# Editing a nanobody against methionine–tRNA ligase

This site on Nocardia methionine–tRNA ligase poses a problem of mixed chemistry. Its loops and strands set leucines, methionines and prolines beside acidic and basic side chains, so a binder has to cover greasy surface without leaving polar groups short of partners.

The target sequence: MIEIDDFTKIDIRVGTVVECTEIAGSHSILRLTVDFGDGVSRTVLSGLKKLYSPADLLGYSFAFIVNLRPRVMMGQESQGMMLTIESDPPALLPVSPEIAPGSRLL

The starting binder, a nanobody of 118 residues: QVQLQESGGGLVQAGGSLRLSCAASGSTDNIIRMGWYRQAPGKEREFVAAIRDDGSTRYADSVKGRFTISRDNAKNTVYLQMNSLKPEDTAVYYCAVWILNIFNEFYWGQGTQVTVSS

The two are predicted to dock like this:
């Protein structure tokens, strides 16, 4: 059980995927460039390459945690985490295109 | 990176049993879910069974009561006991794992063939 102050430590934002590429030598990771509005973008690594292609992600908006400590994989730094649904198989959680990039989730 | 190794497939008579195994190796911290999918010729890959790190399980309706999923967390290995096999169970069976971290990783194995003769 957590308190509301624990939740406020988590910064969740709407981001639009503006670039989605494969990393050479990786069979599991897609590299996303995610626009969070106001000229702010981040590189996010997603481990869903076995399920989804760039066509499933590019141009769409999703929710991202943006204040996790960055982690490196295959020489690339991930600066956020895309939220997905734990289903069989894992599912995307798109955000309506009318919602501005950078919008906060509560 | 995670590597998955399936074993236990083969040819079996209708009504028979097989036990599939899949061991995960490599960067296996925090495997929250392991499972099995299958793909018959000309069909989409479909969910069979999954088991979480807390031991909770889920089964497709078509296998409920006949298949049992289990895992050994110390060995990062998932098993599928398949009883009362039918020709309709003929497919390539794929092991799958979910790893919870900043990358939110999902992996399939290479698959193992199960053929159920009438």
């Amino acid at each position: 059980m957590i308190e509301i102050d624990d939740f406020t430590k988590i910064d969740i934002r709407v981001g639009t995927v503006v670039e989605c590429t494969e990393i050479a030598g990786s069979h599991s990771i897609l590299r996303l460039t995610v626009d969070f509005g106001d000229g702010v973008s981040r590189t996010v690594l997603s481990g869903l390459k076995k399920l989804y292609s760039p066509a499933d992600l590019l141009g769409y908006s999703f929710a991202f945690i943006v204040n996790l400590r960055p982690r490196v994989m295959m020489g690339q730094e991930s600066q956020g985490m895309m939220l997905t649904i734990e289903s069989d198989p894992p599912a995307l959680l798109p955000v309506s295109p009318e919602i501005a990039p950078g919008s906060r989730l509560l | 990176q995670v590597q998955l190794q399936e074993s236990g497939g083969g040819l079996v008579q209708a009504g028979g049993s097989l036990r599939l195994s899949c061991a995960a190796s490599g960067s296996t911290d925090n495997i929250i879910r392991m499972g099995w999918y299958r793909q018959a010729p000309g069909k989409e890959r479909e969910f069979v069974a999954a088991i979480r790190d807390d031991g909770s399980t889920r089964y497709a309706d078509s296998v409920k009561g006949r298949f049992t999923i289990s895992r050994d967390n110390a060995k990062n290995t998932v098993y599928l006991q398949m009883n009362s096999l039918k020709p309709e169970d003929t497919a390539v069976y794929y092991c799958a794992v979910w790893i919870l971290n900043i990358f939110n990783e999902f992996y399939w194995g290479q698959g193992t063939q199960v053929t159920v003769s009438s």

Residues are numbered sequentially along each chain, not by an antibody scheme. All structures, and all gains or losses in binding, are computed rather than measured. Each variant makes one edit to the baseline, the best design so far, and only an improvement is carried forward.

## Isoleucine 102 to phenylalanine

How does this variant stack up against the baseline? Its predicted binding is roughly level. In the binder's CDR3 loop, Ile102 rests against the target's Leu68, Arg71, Gly80 and Met81. The ring keeps Leu68 and Arg71 but trades the others for Ser78. Nearby contacts come and go, the extra bulk brings no evident benefit, and isoleucine stays.

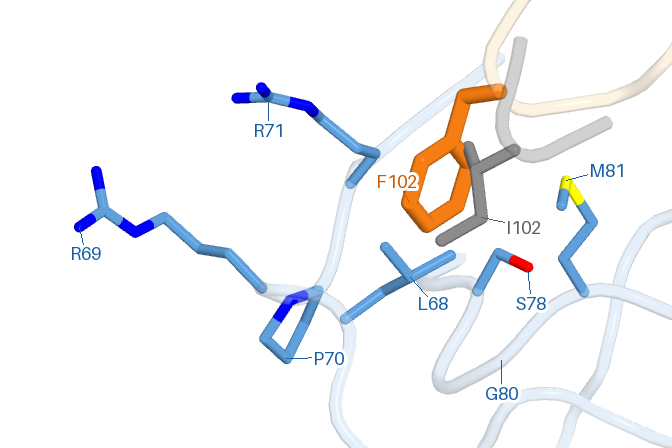
Isoleucine 102 (gray) to phenylalanine (orange), with target residues in blue, including Leu68, Arg71 and Ser78. Dashes in these pictures mark polar contacts in a single prediction; the description keeps to bonds found in a majority of the models.

## Phenylalanine 106 to valine

If we swap in valine, does the binder hold the target any differently? Yes, its predicted hold is far weaker. Phe106, also in CDR3, lays its ring against the target's Leu51 and Pro90 and forms a backbone-to-backbone hydrogen bond with Gly47. Valine loses all of this, its backbone bonding to target Ser28 instead. It is probably too short to fill the ring's place.

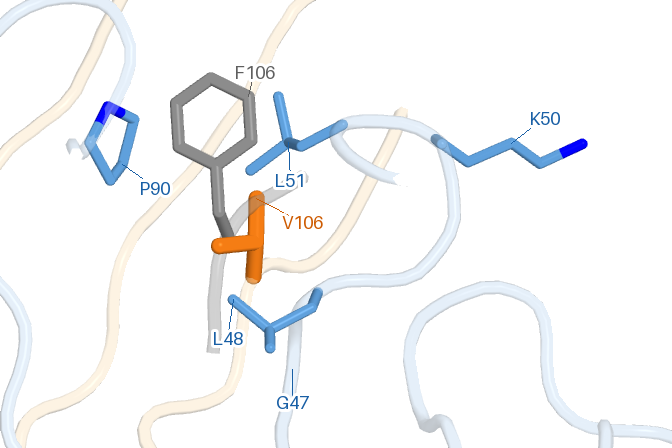
Phenylalanine 106 to valine, beside the target's Gly47, Leu51 and Pro90.

## Phenylalanine 106 to glycine

How does glycine at the same position alter the interaction? The modelled interaction is greatly diminished. Gly106 only grazes the target's Ser28 and Gly47, and both the nonpolar contacts and the backbone hydrogen bond are gone. Having no side chain, it may also loosen the loop.

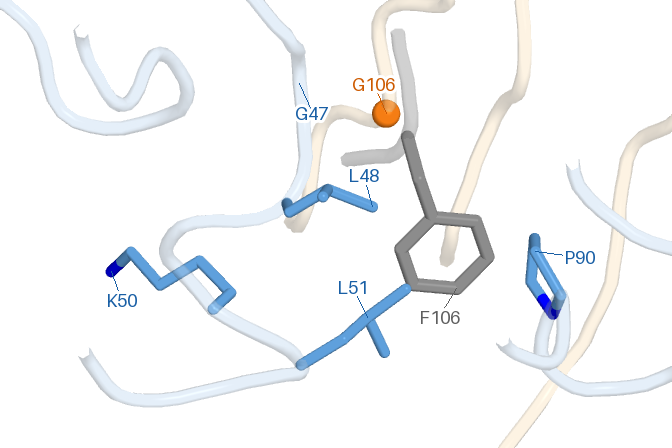
Phenylalanine 106 to glycine, with the target's Gly47, Leu51 and Pro90.

## Arginine 58 to leucine

Where does the leucine variant stand against the baseline? It falls behind in predicted binding. Arg58, in the binder's CDR2, forms a salt bridge with target Asp88, which the uncharged leucine scarcely reaches. Binder Tyr37 gains a hydrogen bond to that aspartate, but this apparently cannot make up for the lost charge pair. Binder Trp108 also loses its hydrogen bond to the backbone of target Lys50.

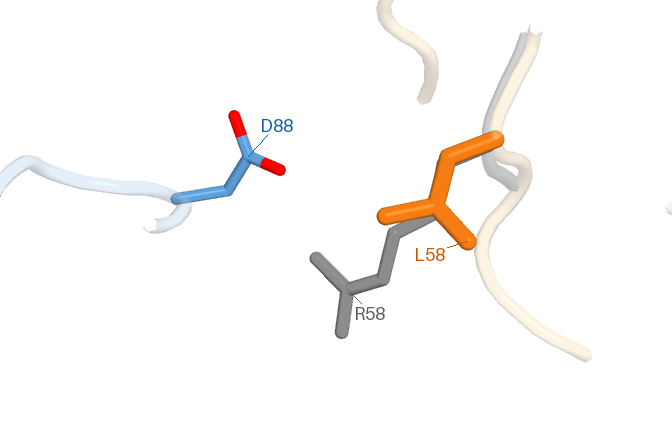
Arginine 58 to leucine, next to the target's Asp88.

## Phenylalanine 106 to leucine

Does the binder's grip change with leucine at 106? Yes, it is predicted to weaken sharply. Leucine still meets target Leu51, but loses Pro90 and the hydrogen bond to Gly47. Being greasy seems insufficient here, and the reach and flat face of a ring may be what counts.

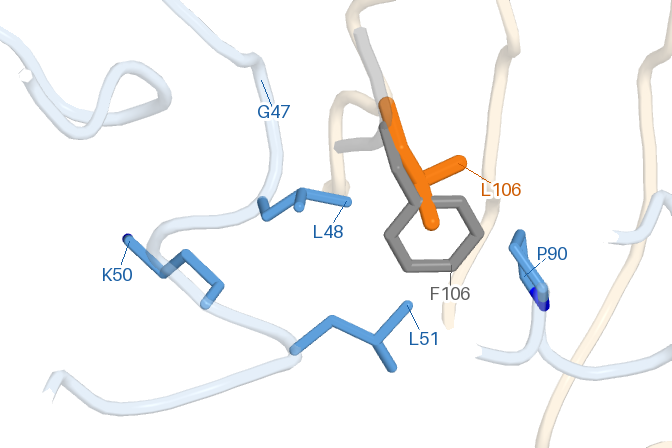
Phenylalanine 106 to leucine, near the target's Gly47, Leu51 and Pro90.

## Glutamate 105 to histidine

What does this CDR3 edit do to the interaction? The computed interaction is diminished. Glu105 lies against target Gly47, and histidine keeps that contact while adding Ile29, so the local contacts do not explain the result. Losses elsewhere may contribute: binder Ile102 leaves target Met81, and binder Trp108 drops its hydrogen bond to target Lys50.

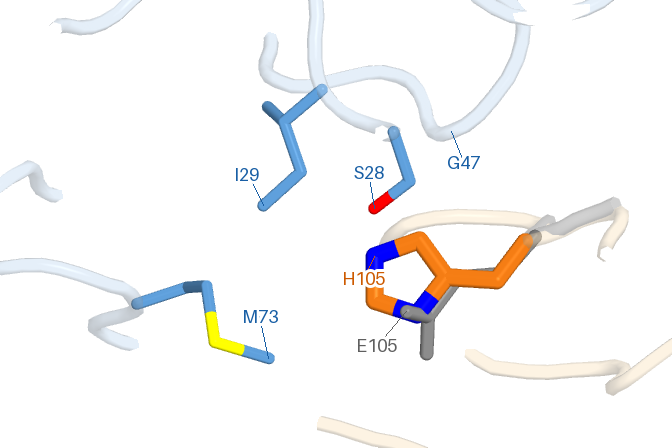
Glutamate 105 to histidine, among the target's Ser28, Ile29, Gly47 and Met73.

## Phenylalanine 106 to tryptophan

How does the tryptophan variant compare with the baseline? The two are about even in predicted binding. Tryptophan preserves the backbone bond to target Gly47, covers Leu51 and Pro90, and extends to Pro89. This fits a preference for an aromatic ring, though the larger one earns nothing extra. The starting design remains the baseline.

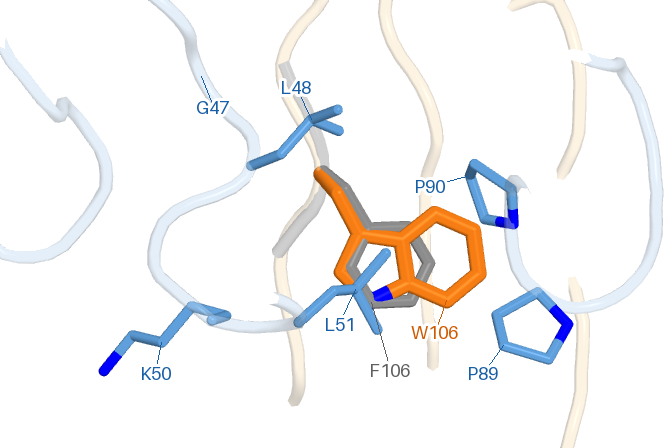
Phenylalanine 106 to tryptophan, with the target's Gly47, Leu51, Pro89 and Pro90.

## Tyrosine 107 to aspartate

If we put aspartate here, does the binder hold on any differently? Yes, it is predicted to hold on better. Tyr107, in CDR3, touches and hydrogen-bonds to target Ser28. Aspartate instead forms a hydrogen bond with target His27 and a salt bridge with Lys50, while the binder's Gln1 also engages His27. A small carboxylate plausibly suits this polar, basic patch. Asp107 joins the baseline.

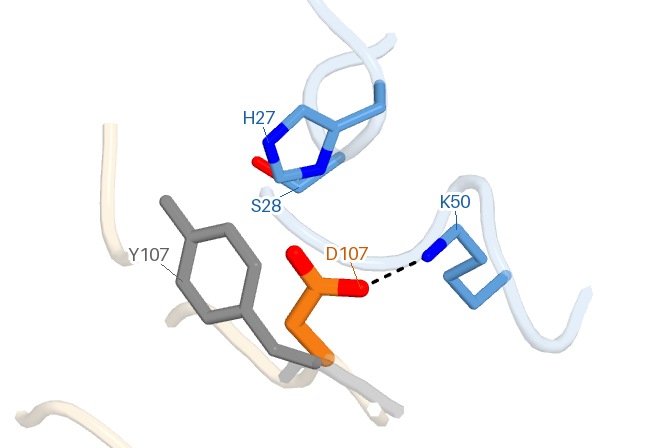
Tyrosine 107 to aspartate, beside the target's His27, Ser28 and Lys50.

## Aspartate 107 to glycine

How does glycine at 107 affect the interaction? The predicted interaction is weaker. Glycine gives up the hydrogen bond to target His27 and the salt bridge to Lys50, which it now merely brushes. Binder Gln1 lets go of His27 too. This suggests that aspartate contributes through its own polar contacts, beyond simply being smaller than tyrosine.

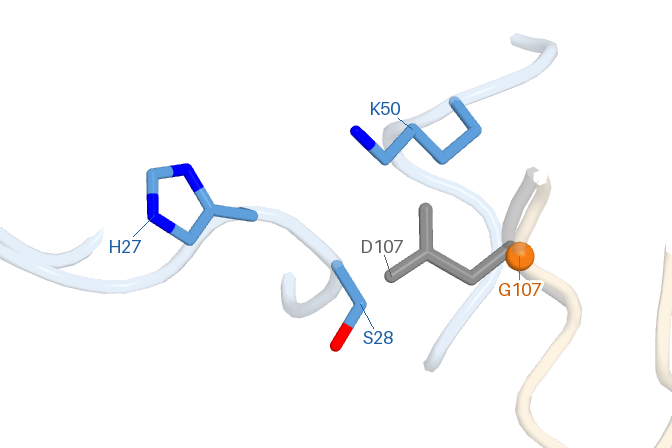
Aspartate 107 to glycine, with the target's His27, Ser28 and Lys50.

## Aspartate 107 to asparagine

How does the asparagine variant measure up to the baseline? Its expected binding is roughly level. The neutral amide gives up the salt bridge and the bond to target His27, but hydrogen-bonds to Lys50 and sits against it and Ser28. A compact polar group can apparently stand in for the charge. Asp107 is kept.

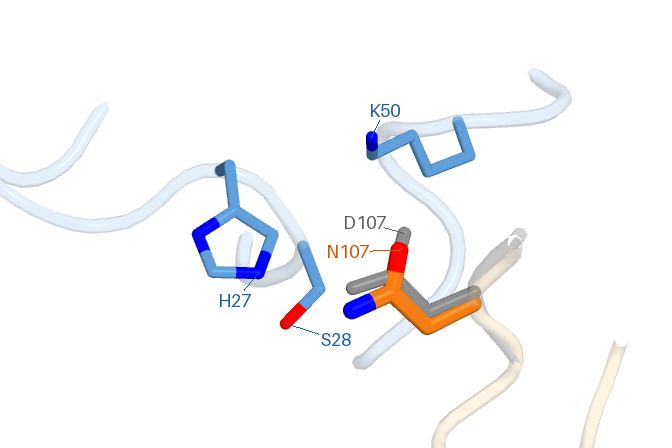
Aspartate 107 to asparagine, near the target's His27, Ser28 and Lys50.

## Isoleucine 102 to leucine

Does swapping in leucine change the binder's hold? Not really; the prediction is much as before. In this baseline, Ile102 touches the target's Leu68, Arg71, Ser78 and Gly80, whereas leucine keeps only Arg71. Shedding those contacts at no clear cost suggests that they contribute little overall. The baseline is unchanged.

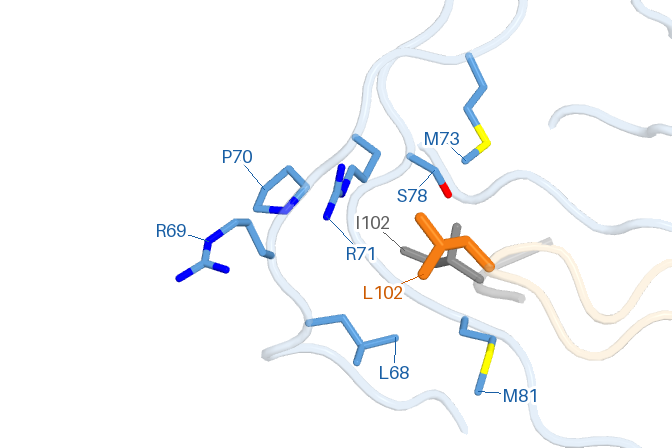
Isoleucine 102 to leucine, among the target's Leu68, Arg71 and Ser78.

## Phenylalanine 103 to leucine

How does leucine at this CDR3 position alter the interaction? It leaves the modelled interaction essentially unaltered. Phe103 nestles among the target's Ile29, Leu45, Arg71, Met73 and Ser78, with its backbone hydrogen-bonded to that of Gly47. Leucine keeps that bond and the nonpolar partners Ile29, Leu45 and Met73, which may be the ones that matter. Phe103 stays.

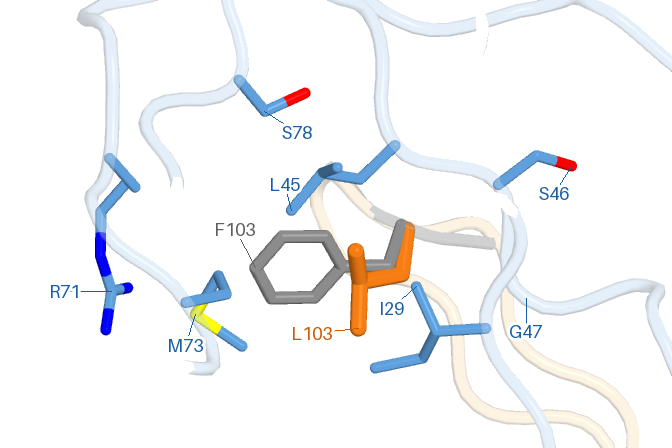
Phenylalanine 103 to leucine, with the target's Ile29, Leu45, Gly47 and Met73.

## Isoleucine 102 to glycine

How does the glycine variant stack up against the baseline? It comes out ahead in predicted binding. Isoleucine's packing gives way to glancing contact with the target's Arg71, Gly80 and Met81. However, binder Asn101 gains a backbone hydrogen bond to target Arg71, and binder Glu105 settles against target Ser28. Glycine's flexibility may let the loop seat itself more comfortably. Gly102 is carried forward.

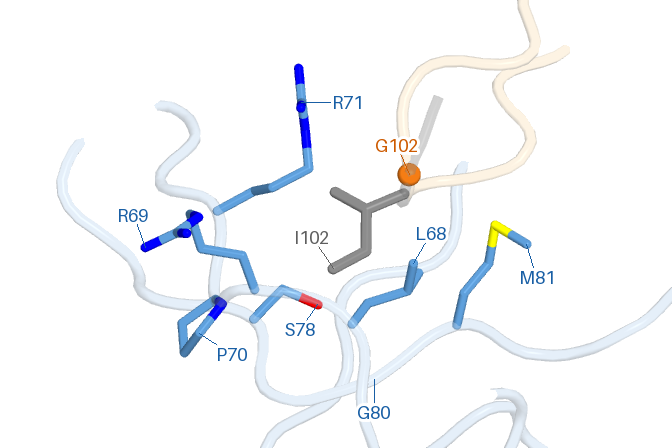
Isoleucine 102 to glycine, beside the target's Leu68, Arg71, Gly80 and Met81.

## Aspartate 107 to tyrosine

If tyrosine returns to 107, does the binder hold the target any differently? Yes, its predicted hold weakens. The ring lies against the target's His27, Ser28 and Lys50 but lacks aspartate's hydrogen bond and salt bridge. Binder Gln1 also loses its bonds to the backbone of target Gly25 and His27. Polar pairing seems worth more here than covered surface, and Asp107 remains.

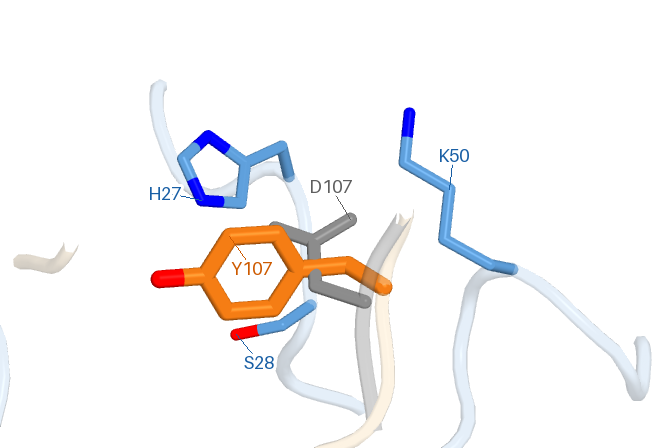
Aspartate 107 to tyrosine, with the target's His27, Ser28 and Lys50.

## Phenylalanine 106 to serine

What does serine at 106 do to the interaction? The computed interaction is greatly diminished. Serine retains the backbone hydrogen bond to target Gly47, and the only contacts lost are those of the ring with Leu51 and Pro90. That points to the ring's packing as important in its own right.

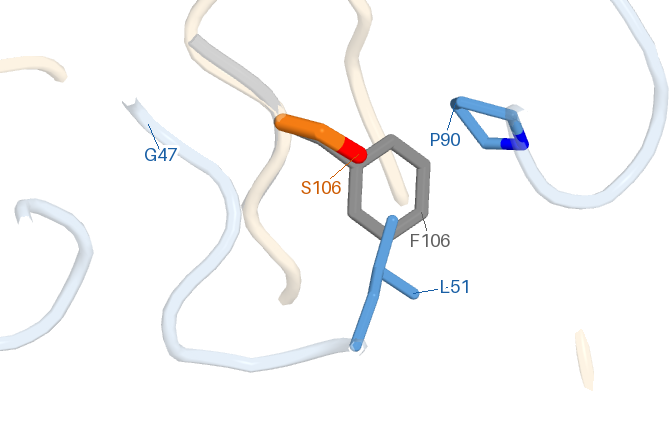
Phenylalanine 106 to serine, near the target's Gly47, Leu51 and Pro90.

## Tryptophan 98 to leucine

Where does this variant stand against the baseline? It is ahead in predicted binding. Trp98, early in CDR3, touches the target's Ile85, Glu86 and Pro90. Leucine keeps Glu86 and Pro90, and the binder's framework Tyr37 regains contact with target Asp88. The smaller side chain may let this target loop fit more snugly against the nanobody. Leu98 enters the baseline.

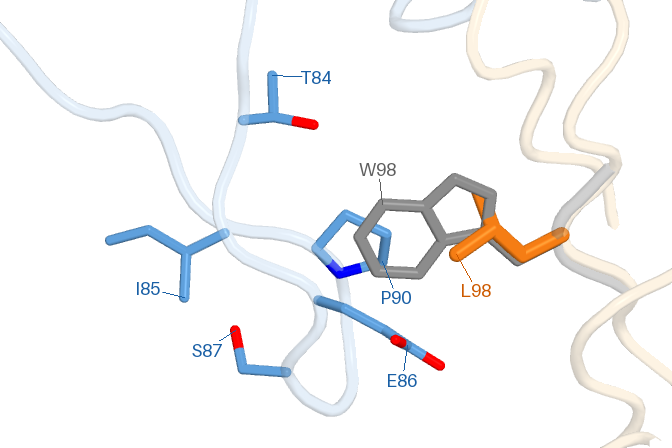
Tryptophan 98 to leucine, beside the target's Ile85, Glu86 and Pro90.

## Phenylalanine 103 to lysine

With lysine swapped in, does the binder's grip change? Yes, it is predicted to be far weaker. Lysine keeps the backbone bond to target Gly47 and still reaches Ile29, Leu45 and Met73, much as leucine does. The likely difference is its charge, which is costly to bury among nonpolar residues and may be repelled by target Arg71. Phe103 is retained.

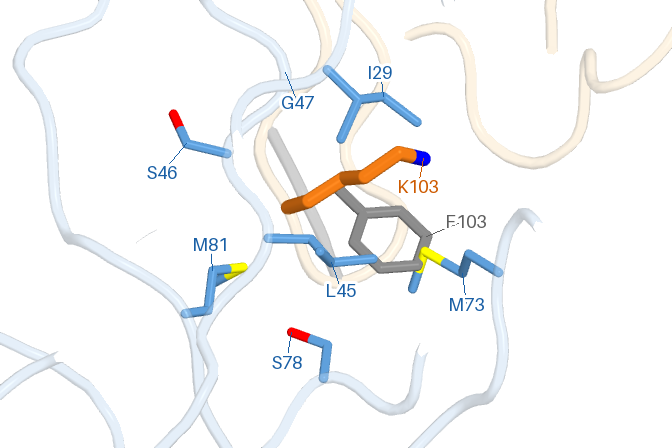
Phenylalanine 103 to lysine, among the target's Ile29, Leu45, Gly47 and Met73.

## What this target wants from a binder

The best design overall combines tyrosine 107 to aspartate, isoleucine 102 to glycine and tryptophan 98 to leucine. It is predicted to bind far better than the starting nanobody, and its interface is modelled with confidence.

Its sequence: QVQLQESGGGLVQAGGSLRLSCAASGSTDNIIRMGWYRQAPGKEREFVAAIRDDGSTRYADSVKGRFTISRDNAKNTVYLQMNSLKPEDTAVYYCAVLILNGFNEFDWGQGTQVTVSS

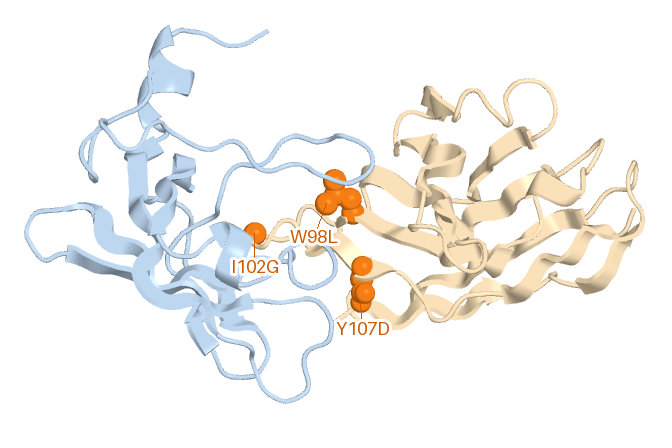
The final complex, with the target pale blue, the binder pale orange and the side chains that differ from the start as orange spheres.

The predictions favor hydrophobic anchors at binder positions 103 and 106, each with its backbone bonded to target Gly47. Position 106 needs an aromatic ring, phenylalanine or tryptophan, over the target's Leu51 and Pro90. Position 103 accepts phenylalanine or leucine against the target's Ile29, Leu45 and Met73.

Around these anchors, the predictions favor matched polar groups: aspartate or asparagine at binder position 107 facing target Lys50, and arginine at 58 facing target Asp88. The binder's Arg33 and Arg52 also pair with that acidic target loop, though no variant tests them. Less bulk is preferred at binder positions 98 and 102, with leucine and glycine respectively.

The choices to avoid, by these predictions, are a small or aliphatic residue at 106, lysine at 103, leucine at 58, histidine at 105, and glycine or tyrosine at 107.